Side-chain changes in a minibinder against a bacterial DUF5675 domain-containing protein

Target, a DUF5675 domain-containing protein: MHLLLTRRWFTLNSTIGDLTLDGQWLCFILEDVVRPSEAPKVYGATAIPYGCYEIALTHSPRFGRILPLLVGVPGFEGVRIHPGNTARDTEGCLLPGHSRTLDAVGQSRLAFASLFARLESAKLRAEKLTIEIVKG

Starting binder: SVEEAIETAYRMFMSYMRNIEEMVEEYEEARENGELTEDMLEGIEQLLQVMMEDMREFMEKIRRAA

No binding measurements lie behind this account; every structure and outcome was predicted by computation.

Trial 1. The binder change L36E scored above the starting design, and the variant became the template for further changes. In this loop, leucine had no lasting target contact, and glutamate only grazed target Q107. Packing appeared between binder T8, N19 and E26 and target L124, A113 and Q107, respectively, while binder T37 and V50 lost contacts. A polar side chain may simply have suited the loop better.

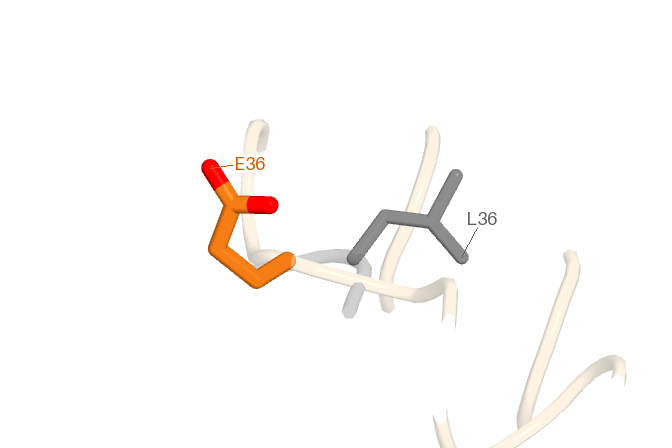
L36E, with the old binder laid onto the new pose, the old side chain gray and the new one orange; target residues, blue in the close-ups, are too distant to appear here. Each close-up shows one of several predicted models, with close polar atoms joined by dashes; the discussion ignores those that don't recur across predictions.

Trial 2. With E26D, in helix 1, predicted affinity decreased, so glutamate was kept. It had rested against target Q107, R109 and L110 and hydrogen-bonded to the L110 backbone. The shorter aspartate made only a salt bridge to R109, which apparently did not repay the lost packing.

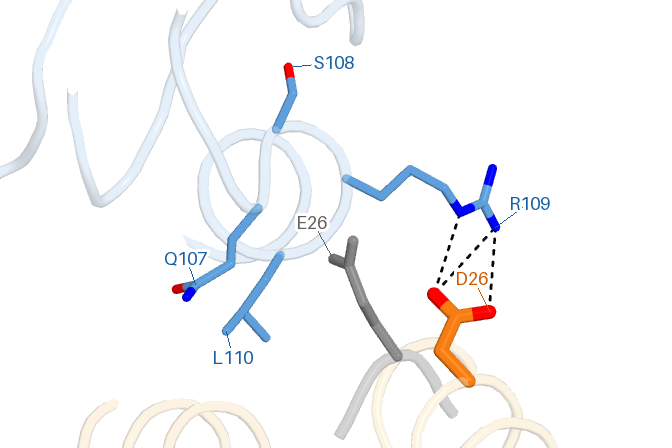
E26D beside target Q107, S108, R109 and L110.

Trial 3. R11K scored level with the template and was not adopted. Lysine lay against target L124 from helix 1, as arginine had, suggesting that this contact did not need arginine's guanidinium group.

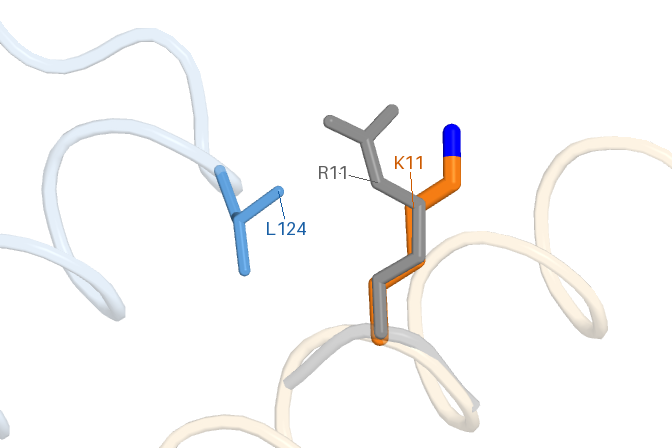
R11K with target L124.

Trial 4. G43A was predicted to be helpful and entered the template. Glycine in helix 2 had scarcely reached target H98, whereas alanine packed against it, although binder M23 lost its contact with target A113. The added methyl group probably filled a small gap and may also have steadied the helix.

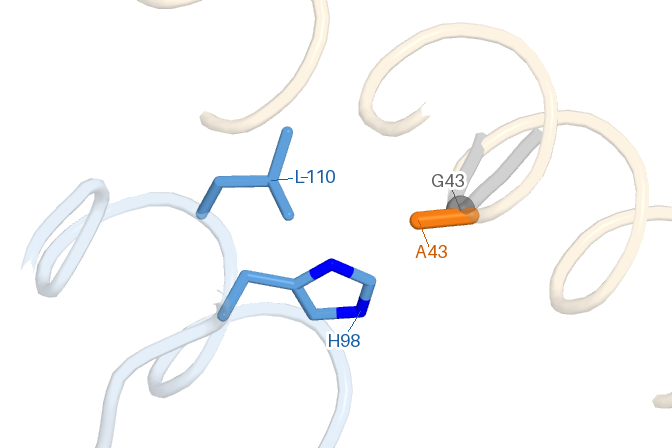
G43A near target H98 and L110.

Trial 5. S15W scored far below the template and was discarded. Serine in helix 1 had sat against target E120 and hydrogen-bonded to it. The variant could not be placed reliably on the target, so its contacts were unknown, but there was plausibly too little room for an indole ring.

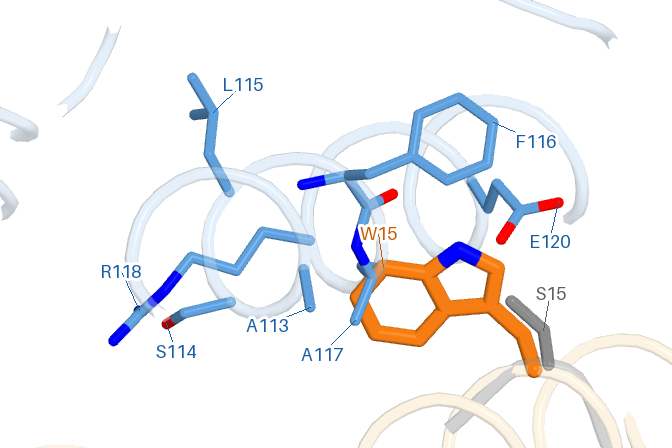
S15W laid onto the earlier design's pose, with target A113 through R118 and E120.

Trial 6. A43E was predicted to bind much worse, and alanine stayed. The binder adopted a different pose, in which glutamate packed and formed a salt bridge with target R109, replacing alanine's contact with target H98. The space beside H98 probably accepted a methyl group but not a long, charged side chain.

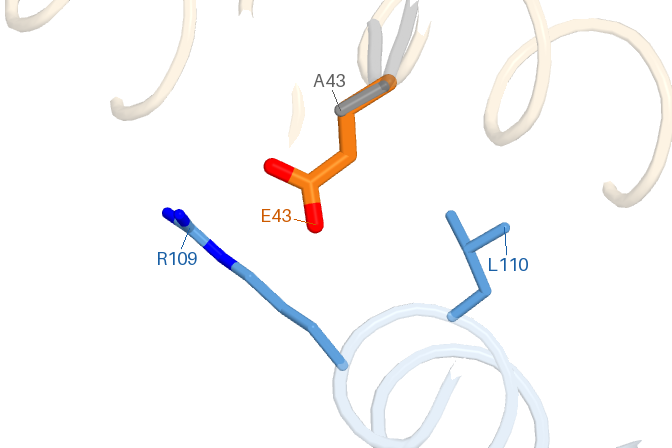
A43E with target R109 and L110, the old binder laid onto the new pose.

Trial 7. T8S+M12F+L47R was far inferior by the score and was dropped. In the template, binder T8 had touched target L124, M12 had met target L124 and R125, and L47 had covered target S114 and A117. No dependable pose emerged for the variant. A rigid ring at position 12 or a long, positive side chain at 47 could have disturbed the fit, but their effects were not separated.

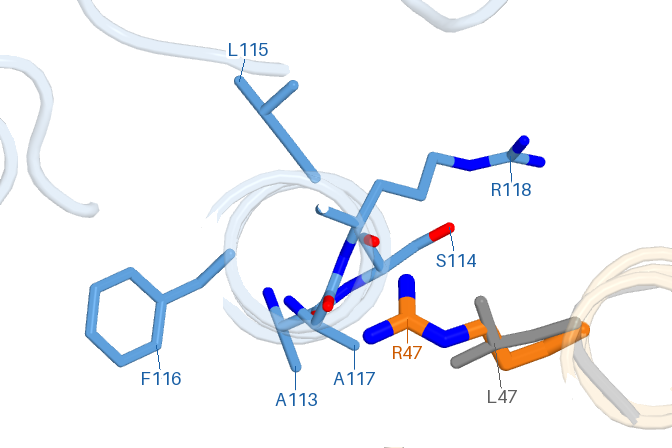
L47R laid onto the earlier design's pose, with target A113 through R118.

Trial 8. Predicted affinity decreased sharply with Y16F+M40R+Q46L, leaving the template unchanged. Binder Y16 had packed against target A117 and S121 and hydrogen-bonded to the latter. Binder M40 had lain against target Q107 and L110, while binder Q46 brushed target Q24 and R118. The variant's placement was too uncertain to interpret. Removing the tyrosine hydroxyl or putting a charge beside L110 might have hurt, though no single change could be blamed.

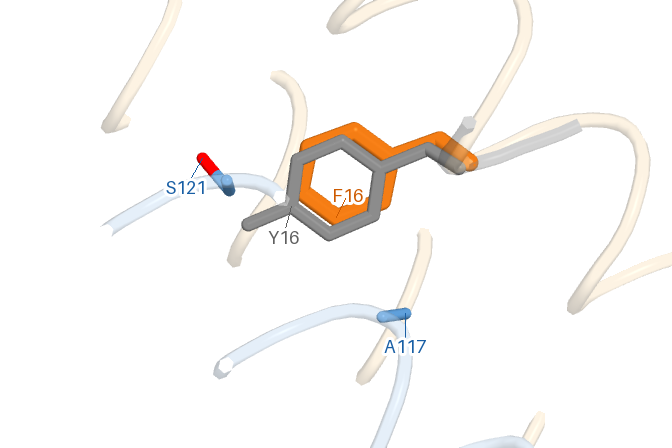
Y16F laid onto the earlier design's pose, with target A117 and S121.

Trial 9. F58Y was predicted to be harmless but brought no gain, so it was not kept. Either ring in helix 2 leaned on target R125, and the extra hydroxyl found no new partner.

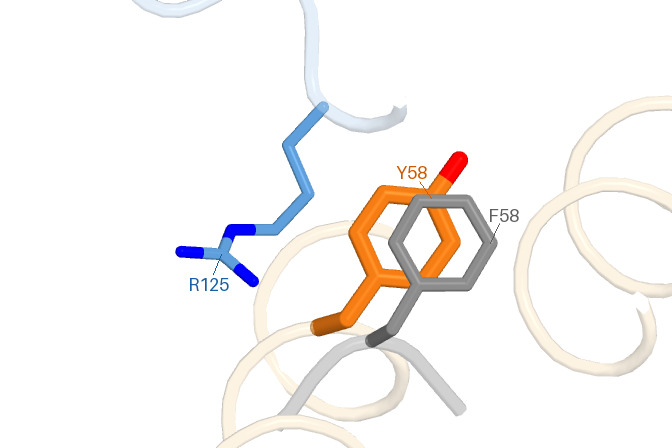
F58Y beside target R125.

Trial 10. E36K left predicted affinity about the same, and glutamate remained. Both side chains only skimmed target Q107. This indifference to charge reversal suggested that the gain in trial 1 came from making the loop residue polar, whatever its charge.

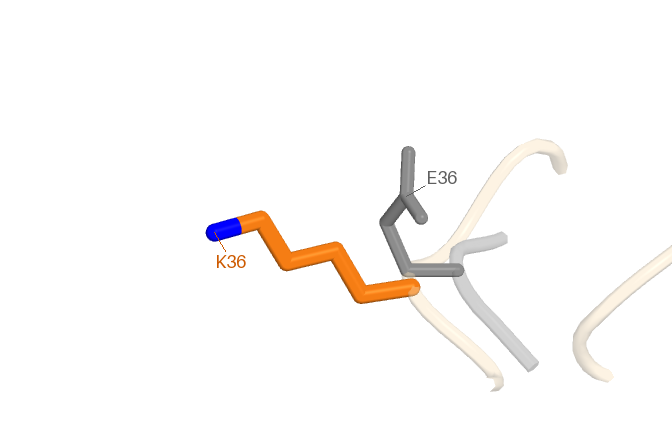
E36K, with no target residue near enough to be drawn.

Trial 11. L47T+V50A+E53K was superior by the score, and all three helix 2 changes joined the template. Threonine traded leucine's packing against target S114 and A117 for a hydrogen bond to S114. Binder position 50 still made only glancing contact with target R118, and position 53 had no persistent contact before or after. Pairing the threonine and serine hydroxyls was a plausible benefit, but the credit belonged to the set.

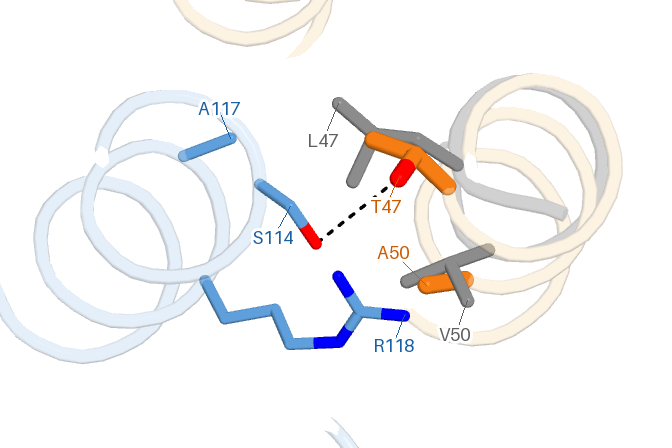
L47T+V50A with target S114, A117 and R118.

Trial 12. R11D scored about the same as the new template and was set aside. Aspartate still met target L124 despite its shorter reach and opposite charge, so neither property seemed to matter much here.

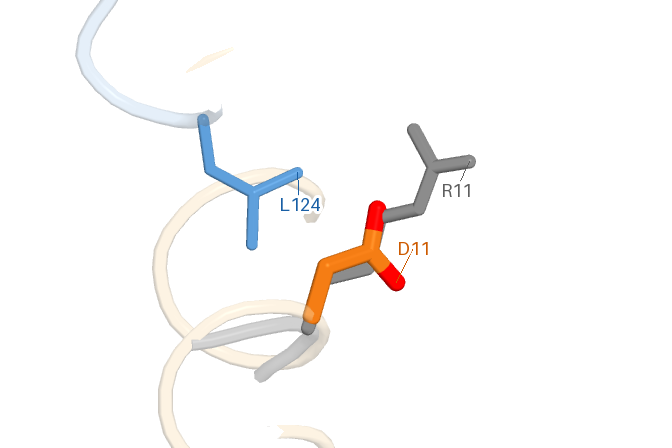
R11D next to target L124.

Trial 13. N19G was predicted to bind about equally well and was not carried forward. Asparagine in helix 1 had packed against target A113 and A117 and hydrogen-bonded to target E120; glycine hardly reached A113. New contacts may have compensated: binder R18 formed a salt bridge with E120, and binder Y16 and E22 met target R118 and A113, respectively.

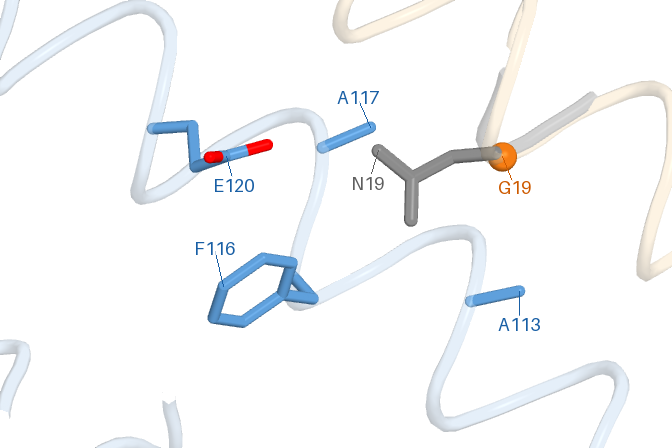
N19G with target A113, F116, A117 and E120.

Trial 14. R11V+M12G+N19T was predicted to be very harmful and was rejected. Valine preserved the contact with target L124, and threonine kept those with target A113 and A117 but lacked the hydrogen bond to E120. Glycine gave up nearly all of methionine's packing against target L124 and R125. Contacts also shifted elsewhere, with binder E57 forming a salt bridge to target R125 but approaching the like-charged target E127. Since positions 11 and 19 had tolerated other changes, M12G was the likeliest cause, although it was never tested alone.

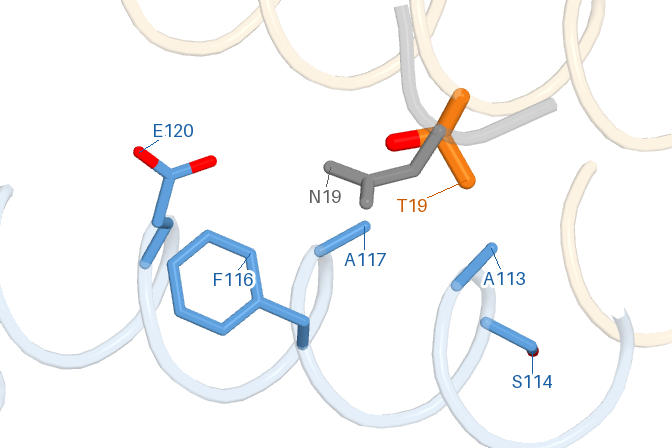
N19T among target A113, S114, F116, A117 and E120.

Trial 15. R18L made little difference to the score, and the template stood. Arginine in helix 1 had only a marginal contact with target E120, and leucine had no regular partner, so there was apparently little to lose.

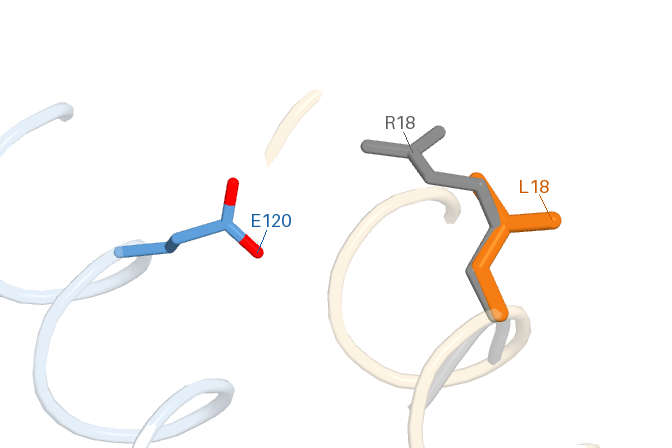
R18L with target E120.

Trial 16. E26I scored on a par with the template and was not retained. Isoleucine kept the packing against target R109 and L110, but lost glutamate's hydrogen bonds to their backbone and its contact with target Q107. Binder T8, S15 and N19 also lost some packing. Set beside E26D, this suggested that covering R109 and L110 mattered more than carrying a negative charge.

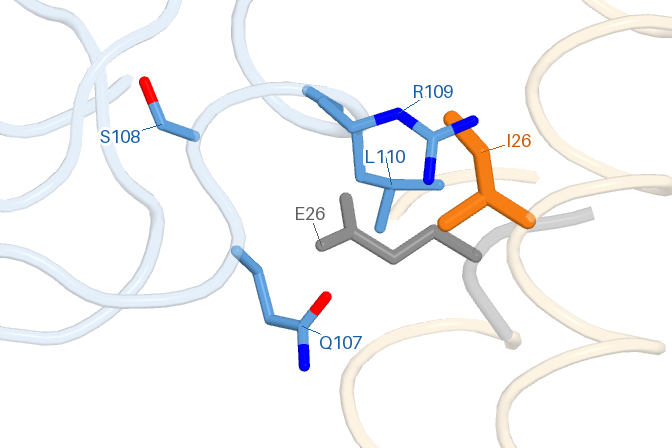
E26I beside target Q107, S108, R109 and L110.

The best design overall came from trial 11. It carried L36E+G43A+L47T+V50A+E53K, scored far above the start and had a confidently predicted interface.

Final binder: SVEEAIETAYRMFMSYMRNIEEMVEEYEEARENGEETEDMLEAIEQTLQAMMKDMREFMEKIRRAA

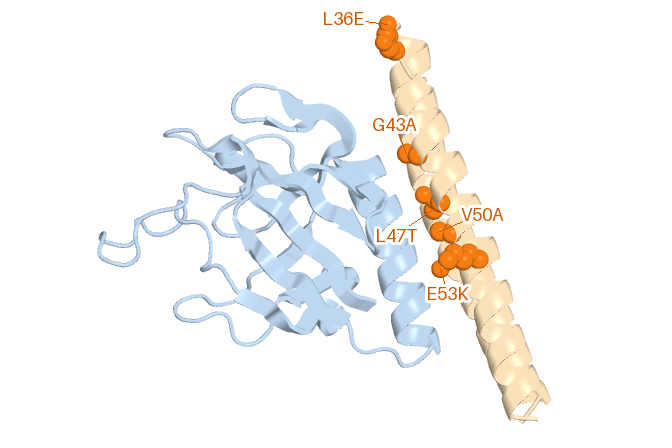
The whole final complex, with the target pale blue, the binder pale orange and the side chains that differ from the start as orange spheres.

The predictions favored two binder helices lying along the target helix from S108 to R125. Binder M12, Y16, M23, M40 and F58 supplied large hydrophobic or aromatic side chains, E29 and D54 formed salt bridges with target R109 and R125, and Q46 hydrogen-bonded to the backbone of target W25. Of these, only F58 was changed alone, and tyrosine served equally well. The modelled preferences were for alanine at 43 against target H98, a small residue such as serine at 15 beside target E120, a side chain at 26 able to cover target R109 and L110, and a polar loop residue at 36. Threonine at 47, bonded to target S114, was favored together with A50 and K53, while positions 11, 18 and 19 tolerated the single changes tried. The predictions argued against bulk at 15, glutamate at 43 and aspartate at 26 and, less directly, against combinations that replaced M12, Y16 or M40 or put arginine at 47.